The surface covered by this nanobody was a mostly helical patch on an anti-sigma factor antagonist from Streptomycetaceae. Much of it was nonpolar, made of valine, leucine, alanine and phenylalanine side chains, with arginines adding positive charge.

The target sequence, possibly one domain of the protein, was: MPEYALTIEVRTRPVGVTVVALAGELDHHTAPRLHRAVERTAEDLPLVLDLTRLGFCDSVGVAELLFAFRRTRAAGTSLALAGTSPDLGRLLAMAGVDGLLPSHDTVDAAVGALHRGG

The starting nanobody was: QLQLVETGGGLVKPGGSLRLSCVVSGFLSKFDFLAWVRQAPGKELEWVSSIVLLFSVKYYEDSVKGRFTISTDNAKNTLYLQMSSLKPEDTAVYYCARLHLLDPDSDYWGQGTQVTVSS

This is the structural model for those sequences.
């Protein structure tokens, strides 16, 4: 039962940016839930993945962040991360994708960056 | 340029097993993922399983979890789908696809192999 493994909240900001907020753990048990949640968002809006309350993210979690990135590229929009932990930042760098997934300290900063067109 | 060739489909009774193979010609990178996608008669394409080469992460659609296993053999440049406990609703044409995490415009598809599960 995933009742405390991952919590997902989706909201669209008035400026036209979707924020998908994650709390808990992103791994092979919970990644499919994130995948489905992202698939249900509007394709034509920029996407912020809010990781400020994410306590764990492994290689499966990184793959899911990249699937979200691919979706935004396919739709001609953009993706940003908010609140990437130092451990996740190192994992992204080891994978060679840290430059593709811009990270900001706060959700507001990420939203502002994507609202201005990147 | 990538080419993908599926084999291993056929007619099998409910509860049976099949192993699908997909030979990939061309170069694969860590940013590629390989997928099995199926289409039942009169239905839309349905994603079945993927393996992301970055970290070798495996994914399964809920209805096939525990019954299907995706794998690769790097020496043969081959993607597999081991299917067991097959059901009539698994009847479909199964396609192999190579997708790129960073470039969605460079997708490659095989021609498909028919799987029929019938008494």
């Amino acid at each position: 039962m995933p009742e405390y493994a991952l919590t997902i909240e989706v909201r669209t900001r008035p400026v036209g940016v979707t924020v998908v907020a994650l709390a808990g753990e992103l791994d092979h048990h919970t990644a499919p839930r994130l995948h489905r949640a992202v698939e249900r968002t509007a394709e034509d809006l920029p996407l912020v993945l809010d990781l400020t309350r994410l306590g764990f993210c492994d290689s499966v979690g990184v793959a899911e962040l990249l699937f979200a990135f691919r979706r935004t590229r396919a739709a001609g929009t953009s993706l940003a991360l908010a609140g990437t932990s130092p451990d996740l930042g190192r994992l992204l760098a080891m994978a060679g994708v840290d430059g593709l997934l811009p990270s900001h300290d706060t959700v507001d900063a990420a939203v502002g960056a994507l609202h201005r067109g990147g | 340029q990538l080419q993908l060739v599926e084999t291993g489909g056929g007619l099998v009774k409910p509860g049976g097993s099949l192993r699908l193979s997909c030979v990939v010609s061309g170069f694969l990178s860590k940013f590629d993922f390989l997928a099995w996608v199926r289409q039942a008669p009169g239905k839309e394409l349905e994603w079945v399983s993927s393996i992301v080469l970055l970290f070798s992460v495996k994914y399964y659609e809920d209805s096939v979890k525990g019954r299907f296993t995706i794998s690769t053999d790097n020496a043969k440049n081959t993607l597999y789908l081991q299917m067991s406990s097959l059901k009539p609703e698994d009847t479909a044409v199964y396609y192999c696809a190579r997708l790129h995490l960073l470039d969605p415009d460079s997708d490659y598809w095989g021609q498909g192999t028919q799987v029929t599960v019938s008494s």

Residues are numbered sequentially along each chain, not by an antibody scheme. All structures and effects described here are computed predictions, plausible but untested by experiment.

In the starting binder's CDR1, K30 hydrogen-bonded to the backbone of target A95, F31 touched target V97, and F33 lay against target F67 and R70. In CDR2, V52 and Y59 also met target F67, while L54, F55 and V57 covered target A95, S59, V62 and V60. CDR3 reached target L66, F67, F69, R70, R73, A74 and L100, with binder D107 forming a salt bridge to that R70. Each design was compared with its parent, the best design up to that point.

The binder mutation S56->G left predicted affinity essentially unchanged, and the parent was kept. Neither serine nor glycine made a lasting contact with the target from this CDR2 position, so there was probably little to lose.

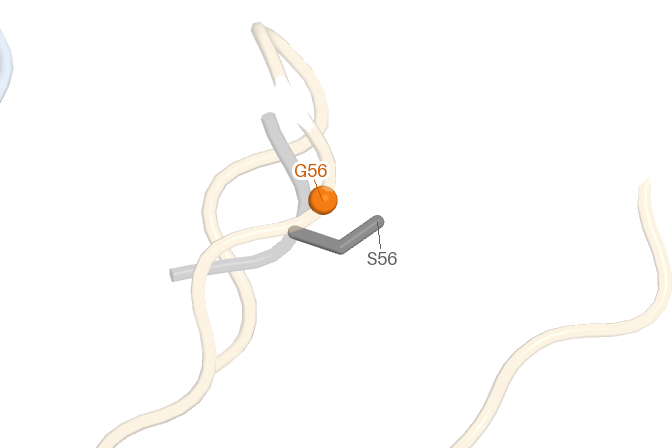
S56->G, with no target residue near enough to draw; close-ups show the old side chain in gray, the new one in orange and target residues in blue. Here and below, any dashes link polar atoms that lie close in one sampled model; the text counts only contacts that most of the models share.

P104->L, in CDR3, was expected to reduce affinity. Proline had rested against target R70, R73 and A74, whereas the leucine design could not be placed reliably. Proline's ring restricts the backbone, and it may have held the loop in a shape that suited this helix.

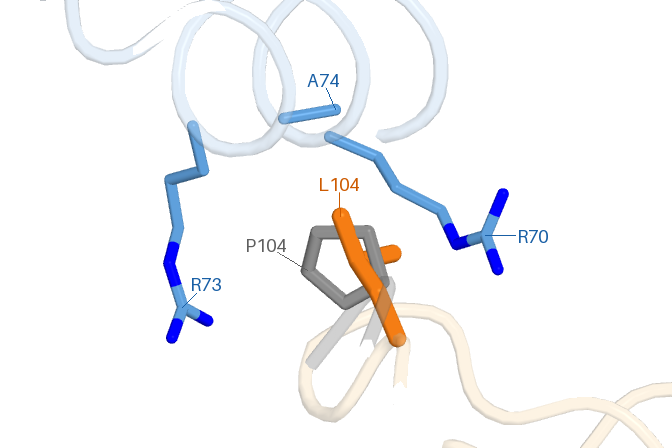
P104->L beside target R70, R73 and A74.

With F33->Y in CDR1, predicted affinity rose, and this design became the parent. Tyrosine kept the contact with target F67 but not the one with target R70. Elsewhere, binder L99 now met target R70 and binder V57 reached target S59. Adding a hydroxyl while retaining the aromatic ring may have let the neighboring loops settle more favorably.

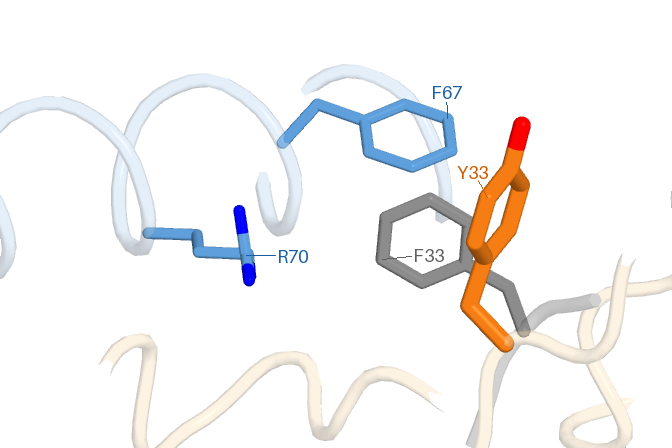
F33->Y with target F67 and R70.

H100->K, in CDR3, had a strongly negative predicted effect. Histidine had made a backbone hydrogen bond to target R70, and with lysine no dependable binding arrangement emerged. A positive charge so near that arginine was a plausible cause.

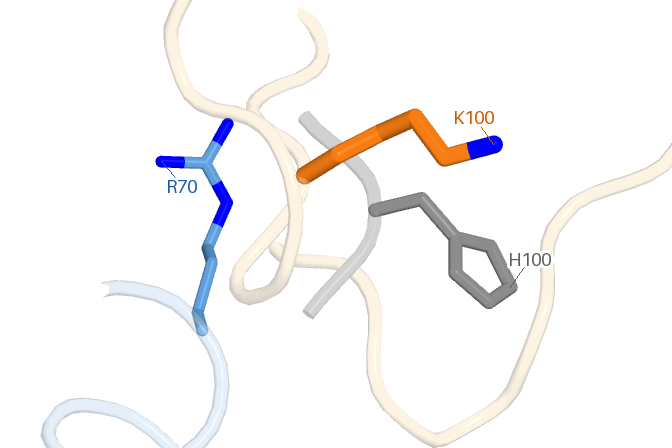
H100->K laid onto the parent's pose, near target R70.

V57->I, in CDR2, was expected to enhance affinity and was carried forward. Valine had touched target S59 and V60, while isoleucine touched only V60. The slightly larger branched side chain may have fitted that nonpolar neighbor better, though the contacts alone did not explain the gain.

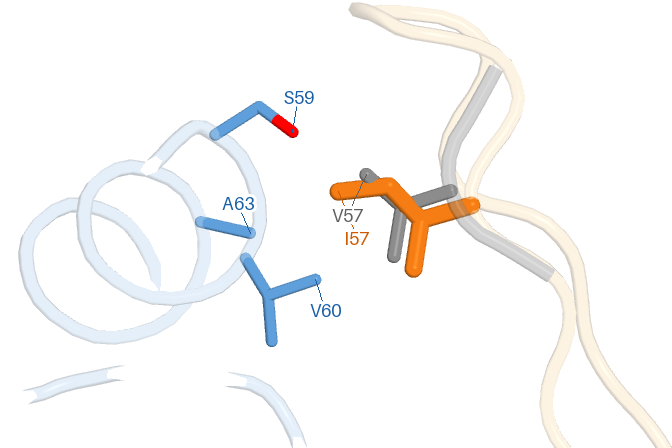
V57->I with target S59, V60 and A63.

The predicted effect of H100->S was positive, and serine joined Y33 and I57 in the parent. The backbone hydrogen bond to target R70 survived, as it needed no particular side chain. Binder Y33 now lay against that arginine and hydrogen-bonded to it, although binder L102 lost contact with target F69. A small, neutral residue probably left room around the arginine without the repulsion that lysine could bring.

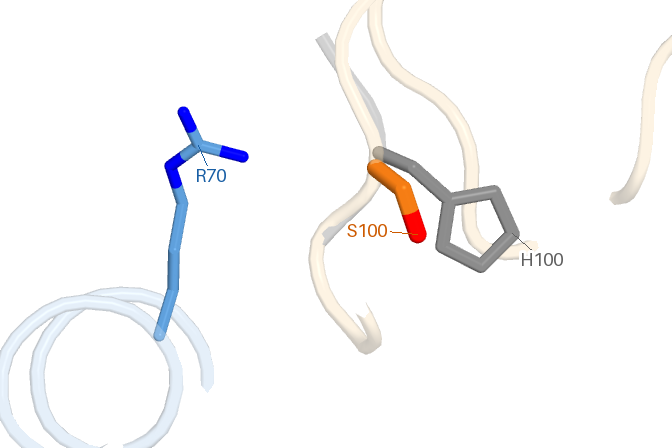
H100->S next to target R70.

Predicted affinity fell sharply with Y33->R. In place of tyrosine's packing and hydrogen bond, arginine only grazed target F67, and binder L99 lost target R70. Both phenylalanine and tyrosine had offered a ring to target F67, which suggested that this site preferred an aromatic residue to another positive charge.

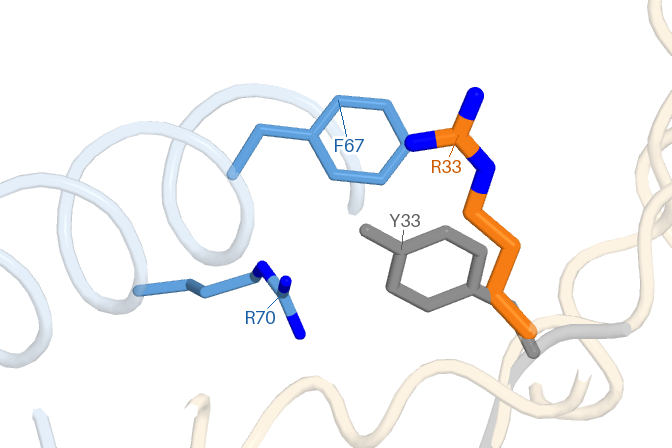
Y33->R with target F67 and R70.

L99->G, in CDR3, was expected to hurt considerably. Leucine had leaned on target R70, but glycine made no consistent contact, and binder Y59 also lost target F67. Arginine's carbon stem offers nonpolar surface, so removing leucine probably uncovered it while also loosening the loop.

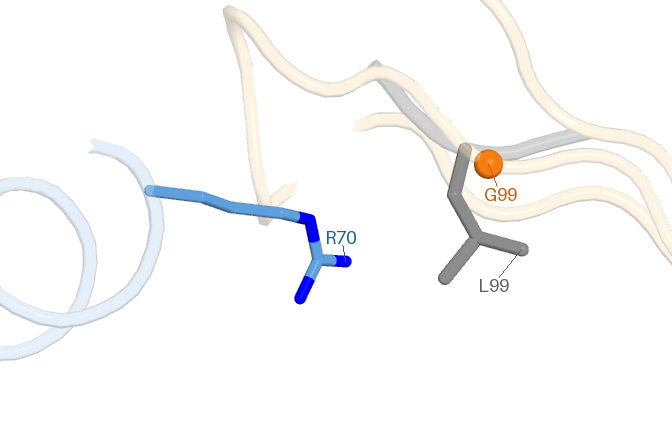
L99->G beside target R70.

For L54->K in CDR2, the predicted effect was strongly negative. Leucine had covered target A95, and the lysine design had no trustworthy position on the target. An alanine methyl group offers nothing to compensate for burying a charge, which may have been the difficulty.

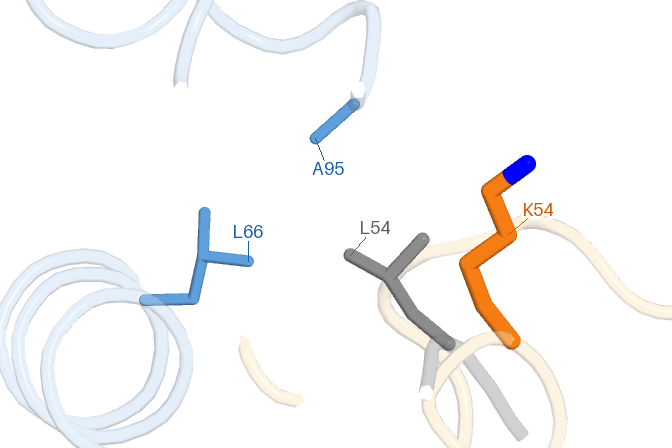
L54->K superimposed on the parent's pose, with target L66 and A95.

P104->D was expected to reduce affinity greatly. Proline's contacts with target R70, R73 and A74 disappeared, and aspartate formed no stable replacement. An acid might seem a natural partner for those arginines, but here shape and packing apparently mattered more than opposite charge.

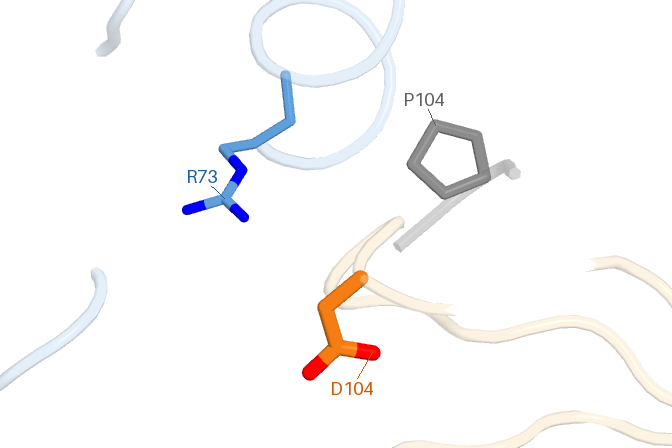
P104->D near target R73, with the parent laid onto the new pose.

I57->L was expected neither to help nor to hurt, so isoleucine stayed. Both isomers touched target V60, suggesting that a nonpolar side chain of this size served regardless of where it branched.

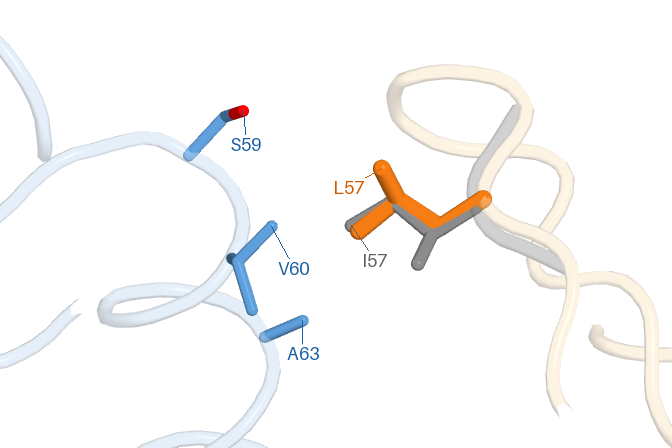
I57->L with target S59, V60 and A63.

Predicted affinity fell with F55->T in CDR2. In the parent, phenylalanine spanned target S59, V62 and A95; threonine met target V60 instead, and the binder shifted. Binder F31, I57 and Y59 picked up target L66, H28 and H35, respectively, but binder K30 and L54 lost target A95 and binder L99 lost target R70. The new contacts seemingly did not make up for those the large ring had supported.

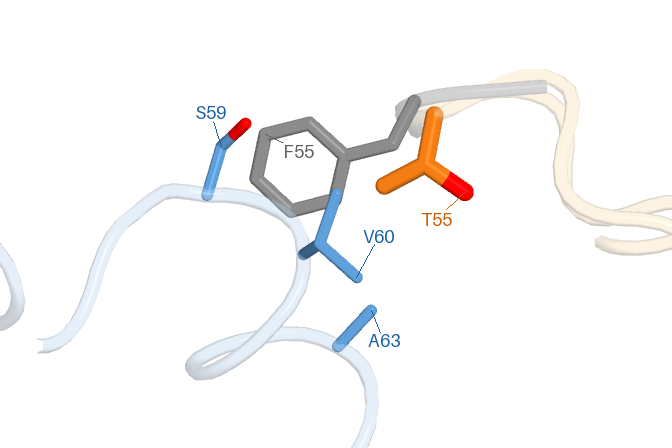
F55->T with target S59, V60 and A63, the parent overlaid on the new pose.

P104->Y had a large negative predicted effect. Tyrosine still reached target R73 and A74 but not R70, and that arginine also lost its hydrogen bond from binder Y33 and its contact with binder L99. The bulky ring seemed to disturb the whole cluster around it.

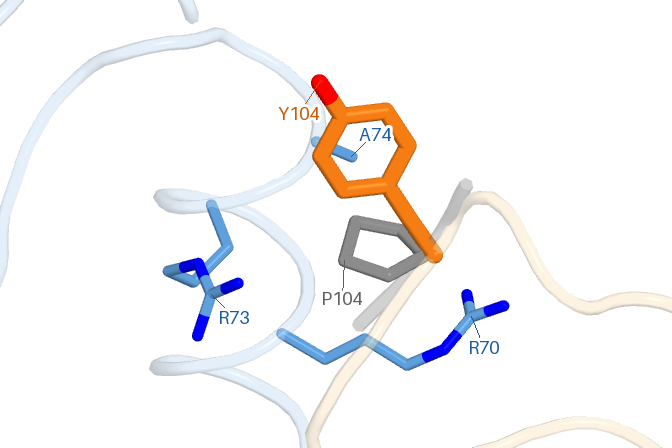
P104->Y beside target R70, R73 and A74.

L101->Q, in CDR3, was expected to hurt badly. Leucine had sat against target L66 and F67, while the glutamine design could not be positioned with confidence. The two side chains are of similar size, so the likely problem was a polar amide on a hydrophobic surface.

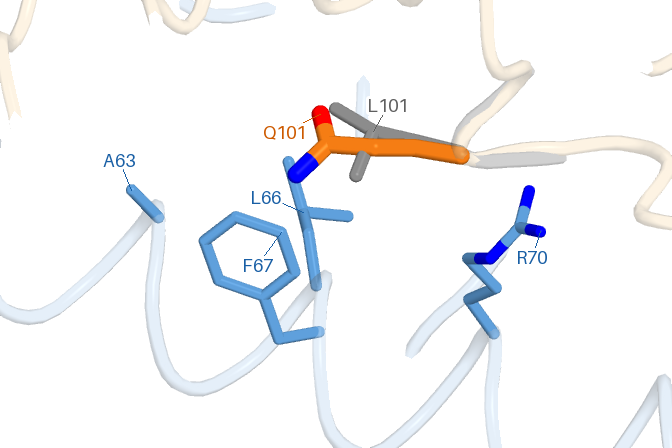
L101->Q among target A63, L66, F67 and R70.

With F55->L, predicted affinity dropped steeply. The ring's contacts with target S59, V62 and A95 gave way to an uncertain binding arrangement. Hydrophobic character alone was apparently insufficient, perhaps because leucine lacked phenylalanine's reach and flat face.

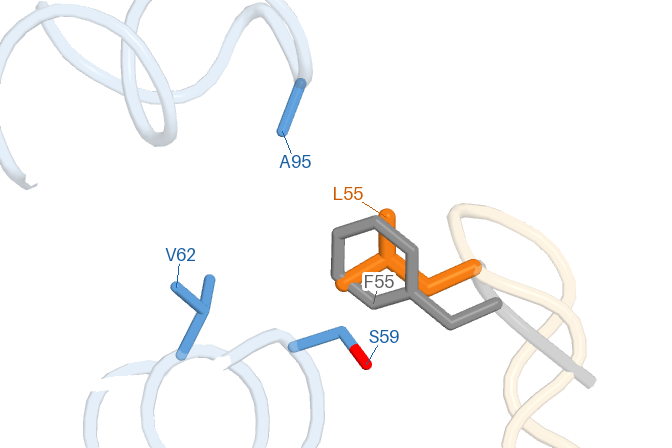
F55->L with target S59, V62 and A95.

P104->W was expected to reduce affinity severely. Where proline had fitted against target R70, R73 and A74, tryptophan yielded no reliable placement. Since aliphatic, acidic and aromatic replacements had all fared worse, proline's compact shape and backbone restraint were probably what counted.

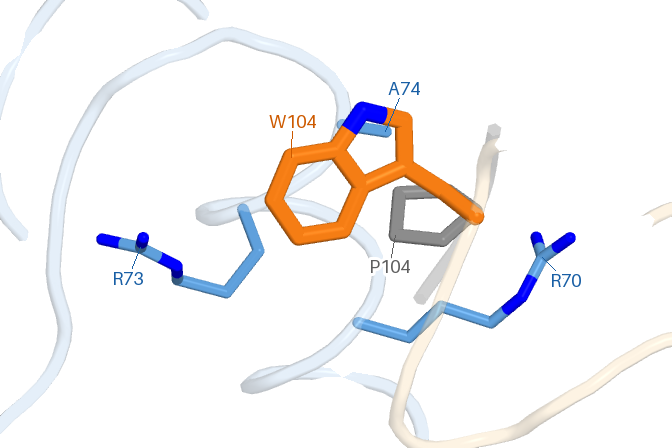
P104->W beside target R70, R73 and A74.

The predicted effect of F55->Q was strongly negative. No well-defined arrangement replaced phenylalanine's contacts with target S59, V62 and A95. Like threonine and leucine, glutamine lacked the ring this site seemed to prefer, although the contacts did not reveal why threonine had cost less.

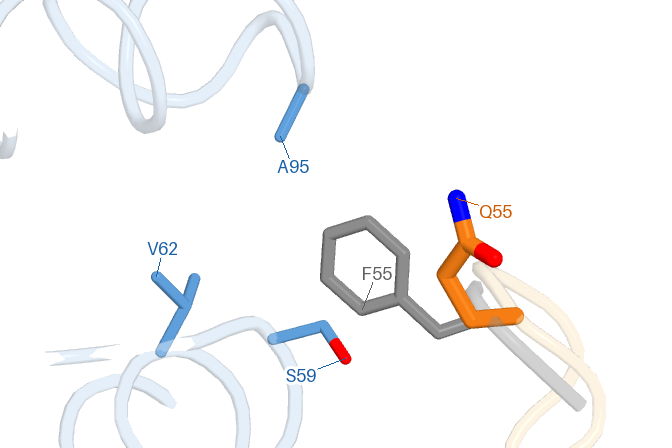
F55->Q placed on the parent's pose, with target S59, V62 and A95.

The best design overall carried F33->Y + V57->I + H100->S. Its predicted affinity was far above that of the start, and its interface was modelled with moderate confidence.

Its sequence was: QLQLVETGGGLVKPGGSLRLSCVVSGFLSKFDYLAWVRQAPGKELEWVSSIVLLFSIKYYEDSVKGRFTISTDNAKNTLYLQMSSLKPEDTAVYYCARLSLLDPDSDYWGQGTQVTVSS

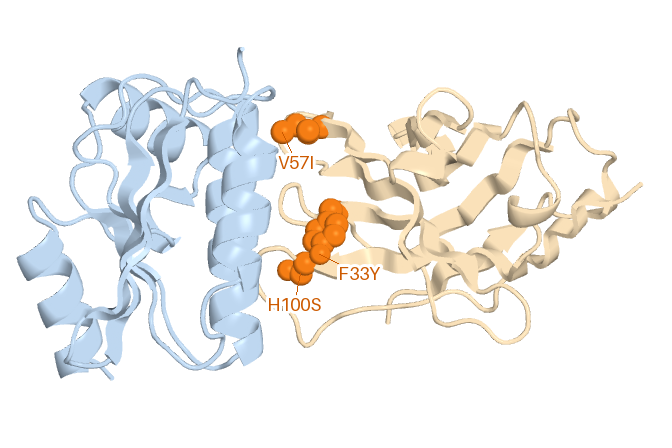
The whole final complex, with the target in pale blue, the binder in pale orange and the side chains from F33->Y + V57->I + H100->S as orange spheres.

Taken together, the predictions favored a binder that covered the target's nonpolar patch and closely surrounded target R70. On the patch, they favored an aromatic F55, leucines at binder positions 54 and 101, and isoleucine or leucine at 57. Around the arginine, they favored binder Y33 for its ring and hydroxyl, L99 for packing, a small neutral S100 and a rigid P104. Binder K30 and D107 supplied polar contacts, and F31, V52, Y59 and L102 added packing, but none of these was varied.

The predictions disfavored positive charge at binder positions 33, 54 and 100, a polar amide at 101, loss of the side chain at 99, and every replacement tried for F55 or P104, even those that looked chemically well matched to the target.